A loop glutamate, with a tyrosine on one side and a valine on the other, stands out in this site on the divalent-cation tolerance protein CutA from a Gemmatimonadota bacterium. Around it lie more glutamates, two aromatic strand residues and stretches of helix. The binder is a nanobody of 117 residues. Every structure here is predicted, and every binding outcome is inferred from those structures without any measurement.

Target sequence: MPGTEVVTVFVTAPGKEPALALARQVVEESLAACGNVIPNVTSVFRWDEKVNVEEEVLLMLKTSAVKSPALIARVAELHTYEVPEVLSVPVEDGFGPYLDWVHECTSGEAPPAPSVEKFDGRQ

Starting nanobody: EVQLVESGGGLVQPGRSLTLSCAASGSITSSNSMGWYRQAPGKQRELVAAIKNTATLYADSVKGRFTISRDNAKNSIYLQMNSLRPEDTALYYCARQGLHSSIQAYWGQGTQVTVSS

This is the structural model for those sequences.
Amino acid sequence: MPGTEVVTVFVTAPGKEPALALARQVVEESLAACGNVIPNVTSVFRWDEKVNVEEEVLLMLKTSAVKSPALIARVAELHTYEVPEVLSVPVEDGFGPYLDWVHECTSGEAPPAPSVEKFDGRQ
Amino acid sequence: EVQLVESGGGLVQPGRSLTLSCAASGSITSSNSMGWYRQAPGKQRELVAAIKNTATLYADSVKGRFTISRDNAKNSIYLQMNSLRPEDTALYYCARQGLHSSIQAYWGQGTQVTVSS
């Protein structure tokens, strides 16, 4: 049981717009609580016996450990890459109210009106 | 294992349309990521459009003018190019994407599109 039962899922994407589309969809589906889009990532990797360099965008998603398998599968389905980078990393510790919020956002199939007055930037 | 053959290129006037076709020699499915790339002389190859399942991706320069589509029964991928501009002139390749946008597992020989009056 150690840890927070929250994970960060890292996804690389070909650009900001596809990264935002992925984040929006999985947050709307309550598979993730939050996504951060980090531009200006340079990816270096070996493929076809060459070292390749590609400009990409990093998407960081936060979700519960319980939802992580479903989130990973959904991101892979929605992603335009055939074999996208979708990797889960456990969160060992964090600010309690934020962790609670992540669990609340991902606790059901469709969230009821969440306690958005506590965390929603629209307020 | 899959061979890709592009066709449909040619010389057209600005503002006109072309449809590019990409025939695959083997089976492709909706979960295979396919894309159209182009390379103009002296420039790097760039992704034009990609499709996997229901997801599509377009380069900013072609959004609203180009449409990628797939017909799995015919093992074919298409690129509808409307409102063509001289800057769309390039050698166009069909490819199967791999782990990243710039990595193609394989691609064809290309079909030339030239937009000129």
């Amino acid at each position: 049981m150690p840890g927070t039962e929250v994970v960060t899922v890292f996804v690389t994407a070909p650009g900001k717009e596809p990264a935002l589309a992925l984040a929006r969809q999985v947050v709307e589906e309550s598979l993730a609580a939050c996504g951060n889009v980090i531009p200006n990532v340079t990816s270096v990797f070996r493929w076809d016996e060459k070292v390749n360099v590609e400009e990409e965008v990093l998407l960081m998603l936060k979700t519960s450990a319980v939802k992580s398998p479903a989130l990973i599968a959904r991101v892979a389905e929605l992603h335009t890459y055939e074999v996208p980078e979708v990797l889960s990393v456990p969160v060992e510790d964090g600010f309690g109210p934020y962790l609670d919020w992540v669990h609340e956002c991902t606790s059901g199939e469709a969230p009821p009106a969440p306690s958005v007055e506590k965390f929603d930037g629209r307020q | 294992e899959v061979q890709l053959v592009e066709s449909g290129g040619g010389l057209v006037q600005p503002g006109r349309s072309l449809t590019l076709s990409c025939a695959a020699s083997g089976s492709i499915t909706s979960s295979n990521s396919m894309g159209w790339y182009r390379q103009a002389p002296g420039k790097q190859r760039e992704l034009v459009a990609a499709i996997k399942n229901t997801a599509t991706l377009y380069a900013d320069s072609v959004k609203g003018r180009f449409t990628i589509s797939r017909d799995n029964a015919k093992n074919s991928i298409y690129l509808q190019m409307n409102s063509l501009r001289p800057e769309d002139t390039a050698l166009y390749y069909c490819a199967r994407q791999g782990l990243h946008s710039s990595i193609q597992a394989y691609w064809g020989q290309g079909t030339q599109v030239t937009v000129s009056s």

Numbering is sequential along each chain and follows no antibody scheme. At the start, the binder's CDR1 and CDR3 loops both meet that glutamate, target E82. CDR3 also covers target F45 and W47, while CDR2 hydrogen-bonds to the target's backbone.

Problem, round 1. How does L99→V, in CDR3, look for binding?

Solution. Unremarkable, with predicted binding about unchanged, so the starting design remains the current lead. Valine rests against target W47 and V83 as leucine does, which suggests that a smaller hydrophobic side chain suffices. Binder G98 loses its backbone hydrogen bond to target E82, while binder residues 102 to 104 gain contacts with W47.

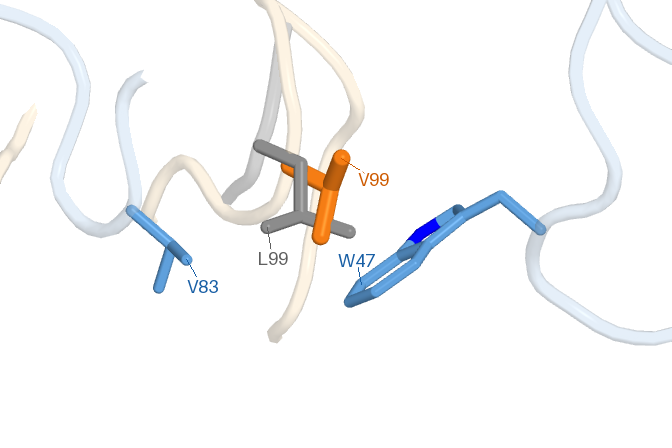
L99→V beside target W47 and V83, with the old side chain gray, the new one orange and the target's residues blue. Only one of the repeated predictions is pictured each time, with dashes for its possible hydrogen bonds; the description keeps to bonds found in a majority of the models.

Problem, round 2. How would you rate I103→V, further along CDR3?

Solution. Neutral, most likely, for predicted binding, and the lead stays. Valine is one carbon shorter but still lies against target F45 and W47. The pose shifts, with binder S33 gaining hydrogen bonds to the target's E82 loop as binder K52 loses some of its hold there, and these changes may offset each other.

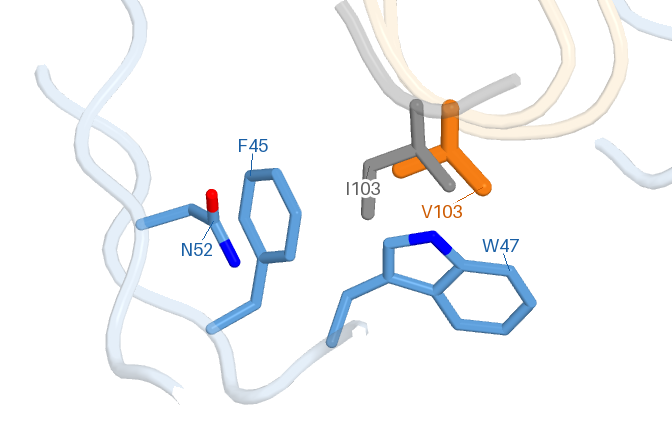
I103→V with target F45, W47 and N52.

Problem, round 3. Imagine a binder that differs from the current lead only by S31→H, in CDR1. How would its affinity compare?

Solution. Its predicted affinity is comparable, and the replacement is not kept. Serine and histidine both merely graze target E82, so this position appears peripheral. The pose moves again, bringing binder E46 close to the like-charged target E17, without an evident net cost.

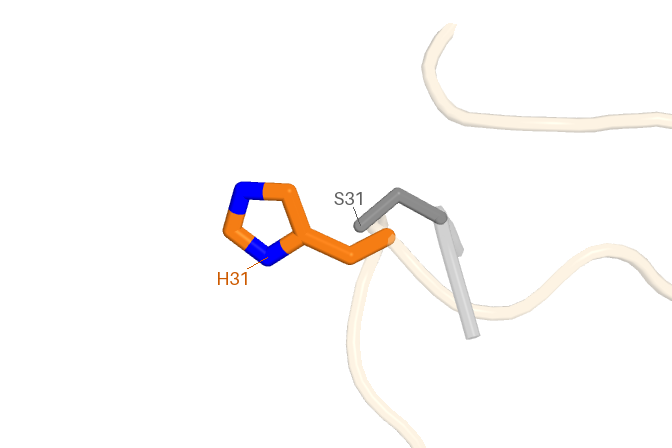
S31→H, with no target residue near enough to be drawn.

Problem, round 4. How does I103→S fare against the current lead?

Solution. It fares better in the prediction and becomes the lead. Isoleucine's packing against target F45 and W47 gives way to a serine that touches and hydrogen-bonds to target E54. The nanobody settles differently, with its framework L47 now against target P18. Since valine makes little difference here, the gain plausibly comes from a hydroxyl that can pair with a carboxylate, together with the new pose.

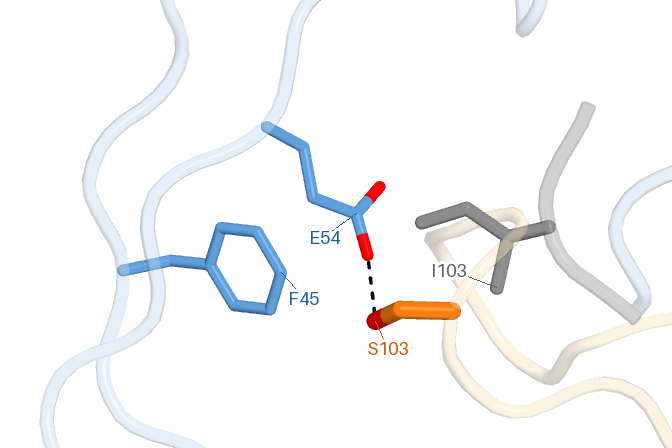
I103→S with target F45 and E54, the old binder laid onto the new pose.

Problem, round 5. Is it true that G98→R and L99→Q, together in CDR3, would leave binding unaffected?

Solution. No, binding is predicted to drop, and both are set aside. Glycine's backbone hydrogen bond to target E82 disappears, and arginine only skims target Y81 and E82. Glutamine keeps the backbone bonds to target E82 and V83 but lacks leucine's packing on W47 and V83. Either crowding at 98 or polarity at 99 could be responsible.

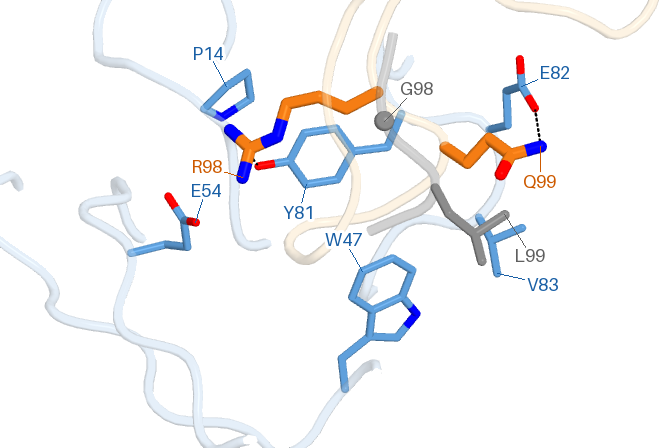
G98→R and L99→Q among target residues including W47, Y81, E82 and V83.

Problem, round 6. How does H100→R, in CDR3, look for binding?

Solution. Promising: predicted binding improves, and R100 joins S103 in the lead. Histidine lies against target F45 and W47, whereas arginine keeps only W47, so the contacts do not explain the gain. A positive charge may suit this acidic surface and the tryptophan ring, though arginine forms no salt bridge in this model.

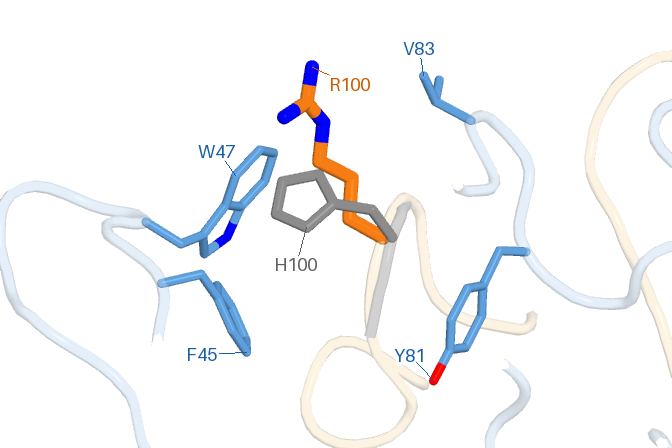
H100→R near target F45, W47, Y81 and V83.

Problem, round 7. How would you rate R100→K as a change to the binder?

Solution. Most likely neutral for computed binding, so arginine stays. Lysine retains the contact with target W47 and adds one with V83. Both side chains carry a positive charge on a long stem, and that shared character may matter more than the shape of the tip.

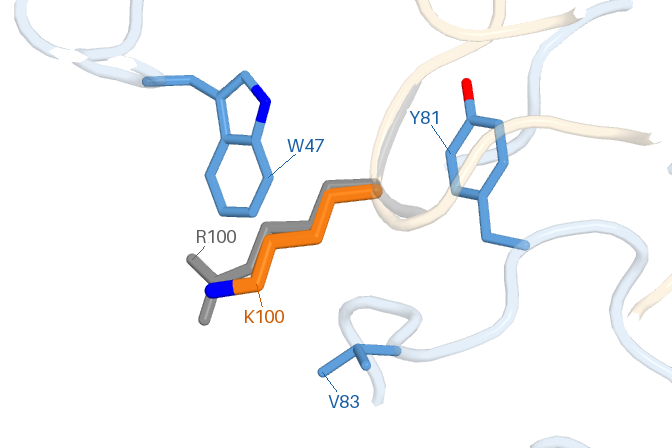
R100→K alongside target W47, Y81 and V83.

Problem, round 8. Suppose the only change to the current lead is N32→R, in CDR1. How would affinity compare?

Solution. Predicted affinity is lower, and asparagine is retained. Its hydrogen bond to target E82 becomes an arginine salt bridge, but binder R96 loses its own bridge to E82, and binder S101 leaves target F45. The bulkier residue may disturb the arrangement around a glutamate that already has several partners.

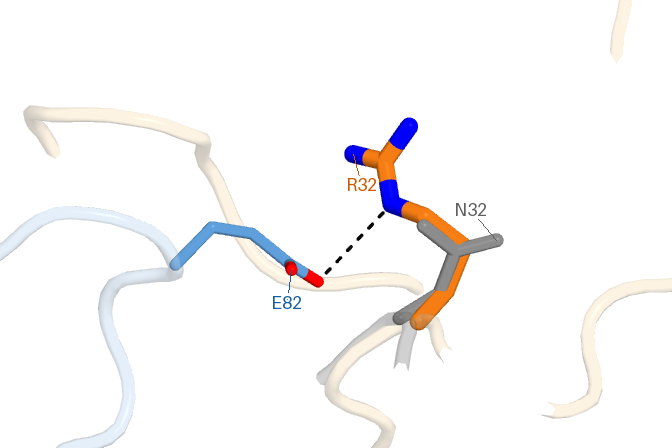
N32→R next to target E82.

Problem, round 9. Briefly, how does R96→K, at the start of CDR3, fare against the current lead?

Solution. It is predicted to fare about equally, and the lead is unchanged. Arginine forms a salt bridge with target E82, while lysine makes no lasting contact with the target. That bridge therefore seems dispensable, and its loss alone is unlikely to explain round 8.

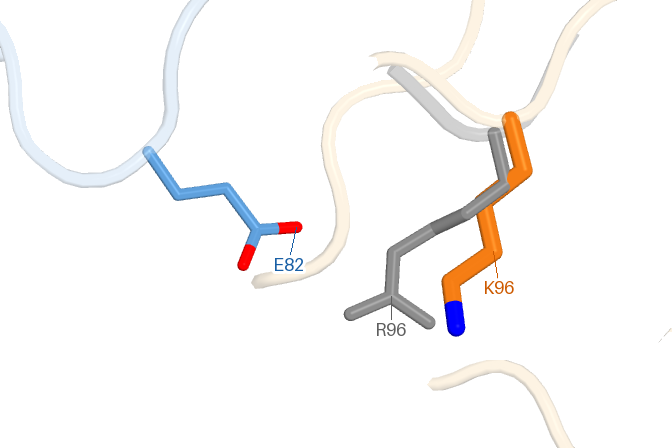
R96→K shown with target E82.

Problem, round 10. Is it true that L99→F would leave binding unaffected?

Solution. Yes, modelled binding is essentially unaffected, and leucine stays. Phenylalanine preserves the packing on target W47 and V83 and the backbone bonds to E82 and V83. Binder R100 also reaches target F45 and forms a salt bridge with target E56, to no clear advantage. Position 99 appears to accept hydrophobic side chains of quite different sizes.

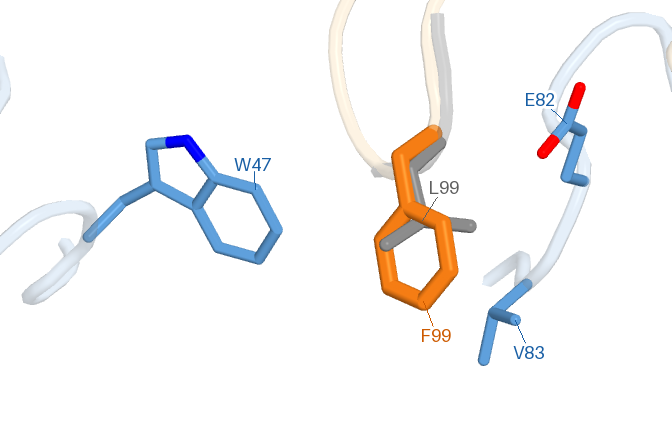
L99→F among target W47, E82 and V83.

Problem, round 11. How do Q97→N and S102→L, both in CDR3, look for binding?

Solution. Promising: computed binding improves, and both enter the lead. Asparagine touches target T80 just as glutamine does. Serine 102 hardly reaches the target, whereas leucine settles against target P14. Binder L47 also gains target T80, and binder R100 takes over from S101 at target F45. Covering proline's nonpolar ring is a plausible source of the gain, but neither replacement is tested alone.

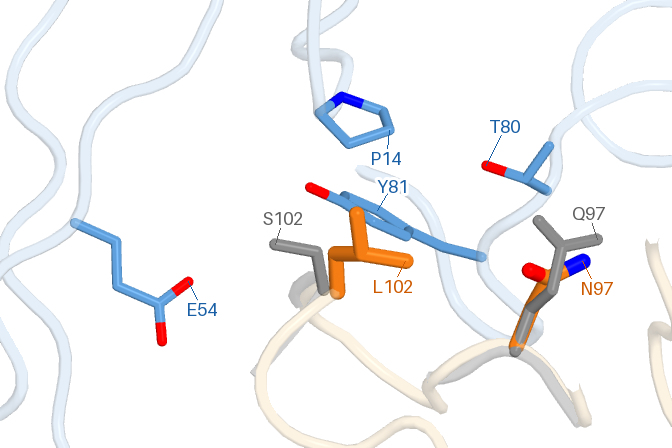
Q97→N and S102→L with target P14, E54, T80 and Y81.

Problem, round 12. How would you rate S101→G, in the middle of CDR3?

Solution. Harmful, most likely, to predicted binding, so serine remains. Removing the hydroxyl removes a hydrogen bond to target E54, and glycine only brushes target E54 and Y81. Binder L99 also loses its packing on target V83, perhaps because the loop becomes more flexible.

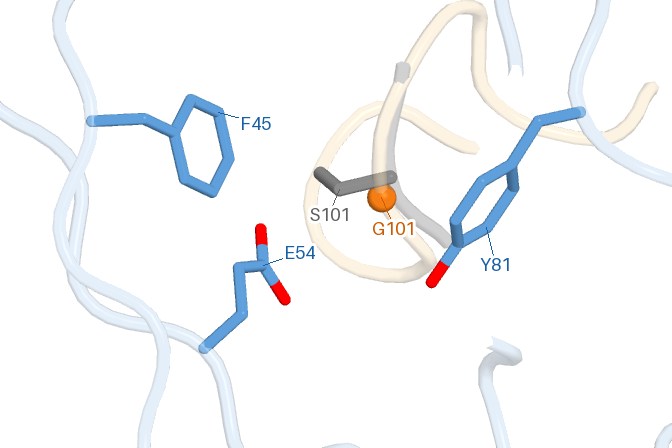
S101→G near target F45, E54 and Y81.

Problem, round 13. Picture the current lead with just L99→P. How would its affinity compare?

Solution. Expected affinity is roughly unchanged, and the lead stands. Proline still lies against target W47 and E82 and keeps backbone bonding with the E82 loop, though it no longer packs against target V83. Binder S33 and G98 lose backbone hydrogen bonds to E82. As in round 1, the G98 bond can apparently go at little cost.

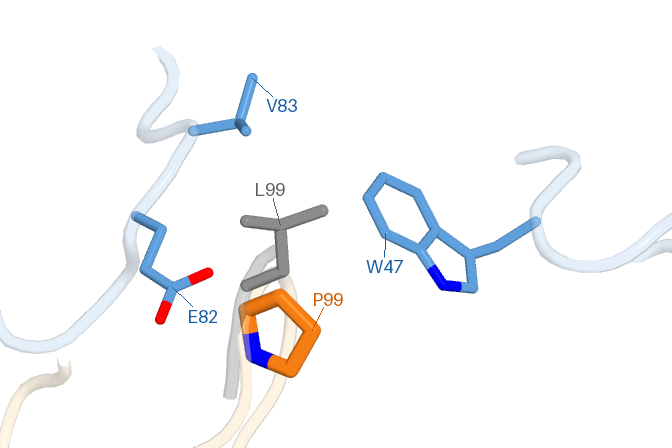
L99→P beside target W47, E82 and V83.

Problem, round 14. How does a variant with T56→V and L57→V, in CDR2, fare against the current lead?

Solution. It fares far worse in the prediction and is dropped. Position 56 scarcely meets target L78 with either side chain. Leucine 57 spans A21 and L22 on a target helix, but valine reaches only A21, and binder A59 and D60 lose contacts with target E17. Shorter reach may loosen this flank, although the replacement at 56 could share the blame.

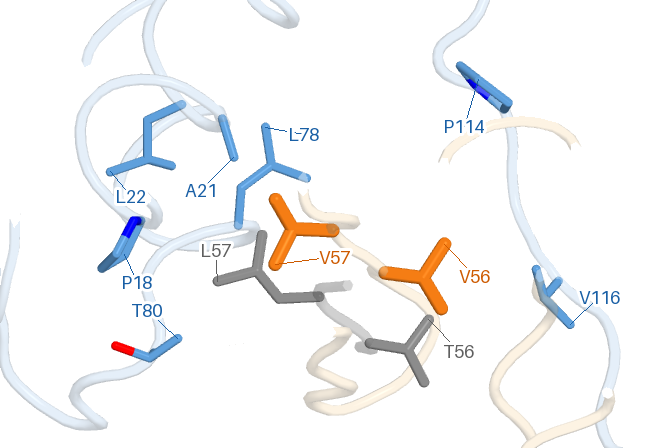
T56→V and L57→V with target residues including P18, A21, L22 and L78.

Problem, round 15. Is it true that A55→G, also in CDR2, would leave binding unaffected?

Solution. No, predicted binding falls, and alanine stays. Its methyl group sits against target E77, which glycine hardly contacts. Binder T54 picks up E77, but binder K52 stops packing there, and A59 and D60 again lose contacts with target E17. Even a methyl group may help to hold this loop in place.

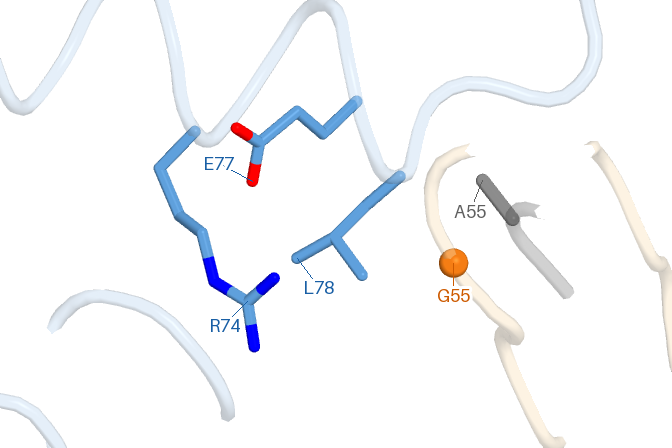
A55→G near target R74, E77 and L78.

Problem, round 16. How do G98→M and S103→H, together in CDR3, look for binding?

Solution. Very poor; predicted binding deteriorates sharply, and neither is kept. Histidine still hydrogen-bonds to target E54, but methionine lacks glycine's backbone bond to target E82. Binder L99 and D60 also lose backbone bonds, to target V83 and E17 respectively. With round 5, this hints that a large side chain at 98 distorts the loop, though neither round isolates that position.

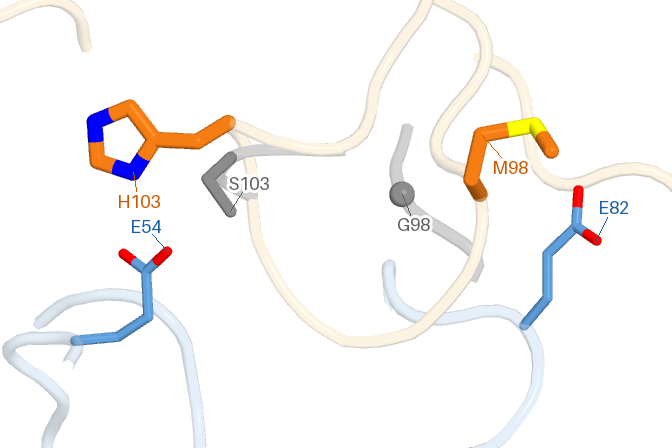
G98→M and S103→H with target E54 and E82.

The best design overall is the lead from round 11, carrying Q97→N, H100→R, S102→L and I103→S. It is predicted to bind far better than the start, and its interface is modelled with confidence.

Final nanobody: EVQLVESGGGLVQPGRSLTLSCAASGSITSSNSMGWYRQAPGKQRELVAAIKNTATLYADSVKGRFTISRDNAKNSIYLQMNSLRPEDTALYYCARNGLRSLSQAYWGQGTQVTVSS

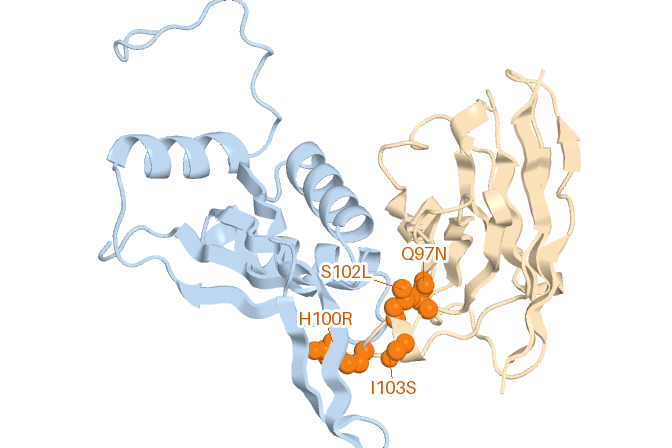
The whole final complex, with the target pale blue, the binder pale orange and side chains that differ from the start as orange spheres.

The predictions favor a binder whose CDR3 runs backbone to backbone with target E82 and V83. They support glycine at binder position 98 and a nonpolar residue at 99 against target W47, where leucine, valine, phenylalanine and proline perform alike. Position 100 does best with a long, positive side chain. Serines at 101 and 103 suit target E54, and binder N97 and L102 are favored as a pair, meeting target T80 and P14.

Outside CDR3, the favored design keeps binder N32 on target E82, binder K52 bonded to the target's backbone, and binder A55 and L57 against the target's helices. The predictions argue against glycine at 55 or 101, arginine at 32 and paired valines at 56 and 57. Bulk at 98 is also suspect, though it is tested only alongside other replacements. Acidic as this site is, an added salt bridge does not by itself promise better predicted binding.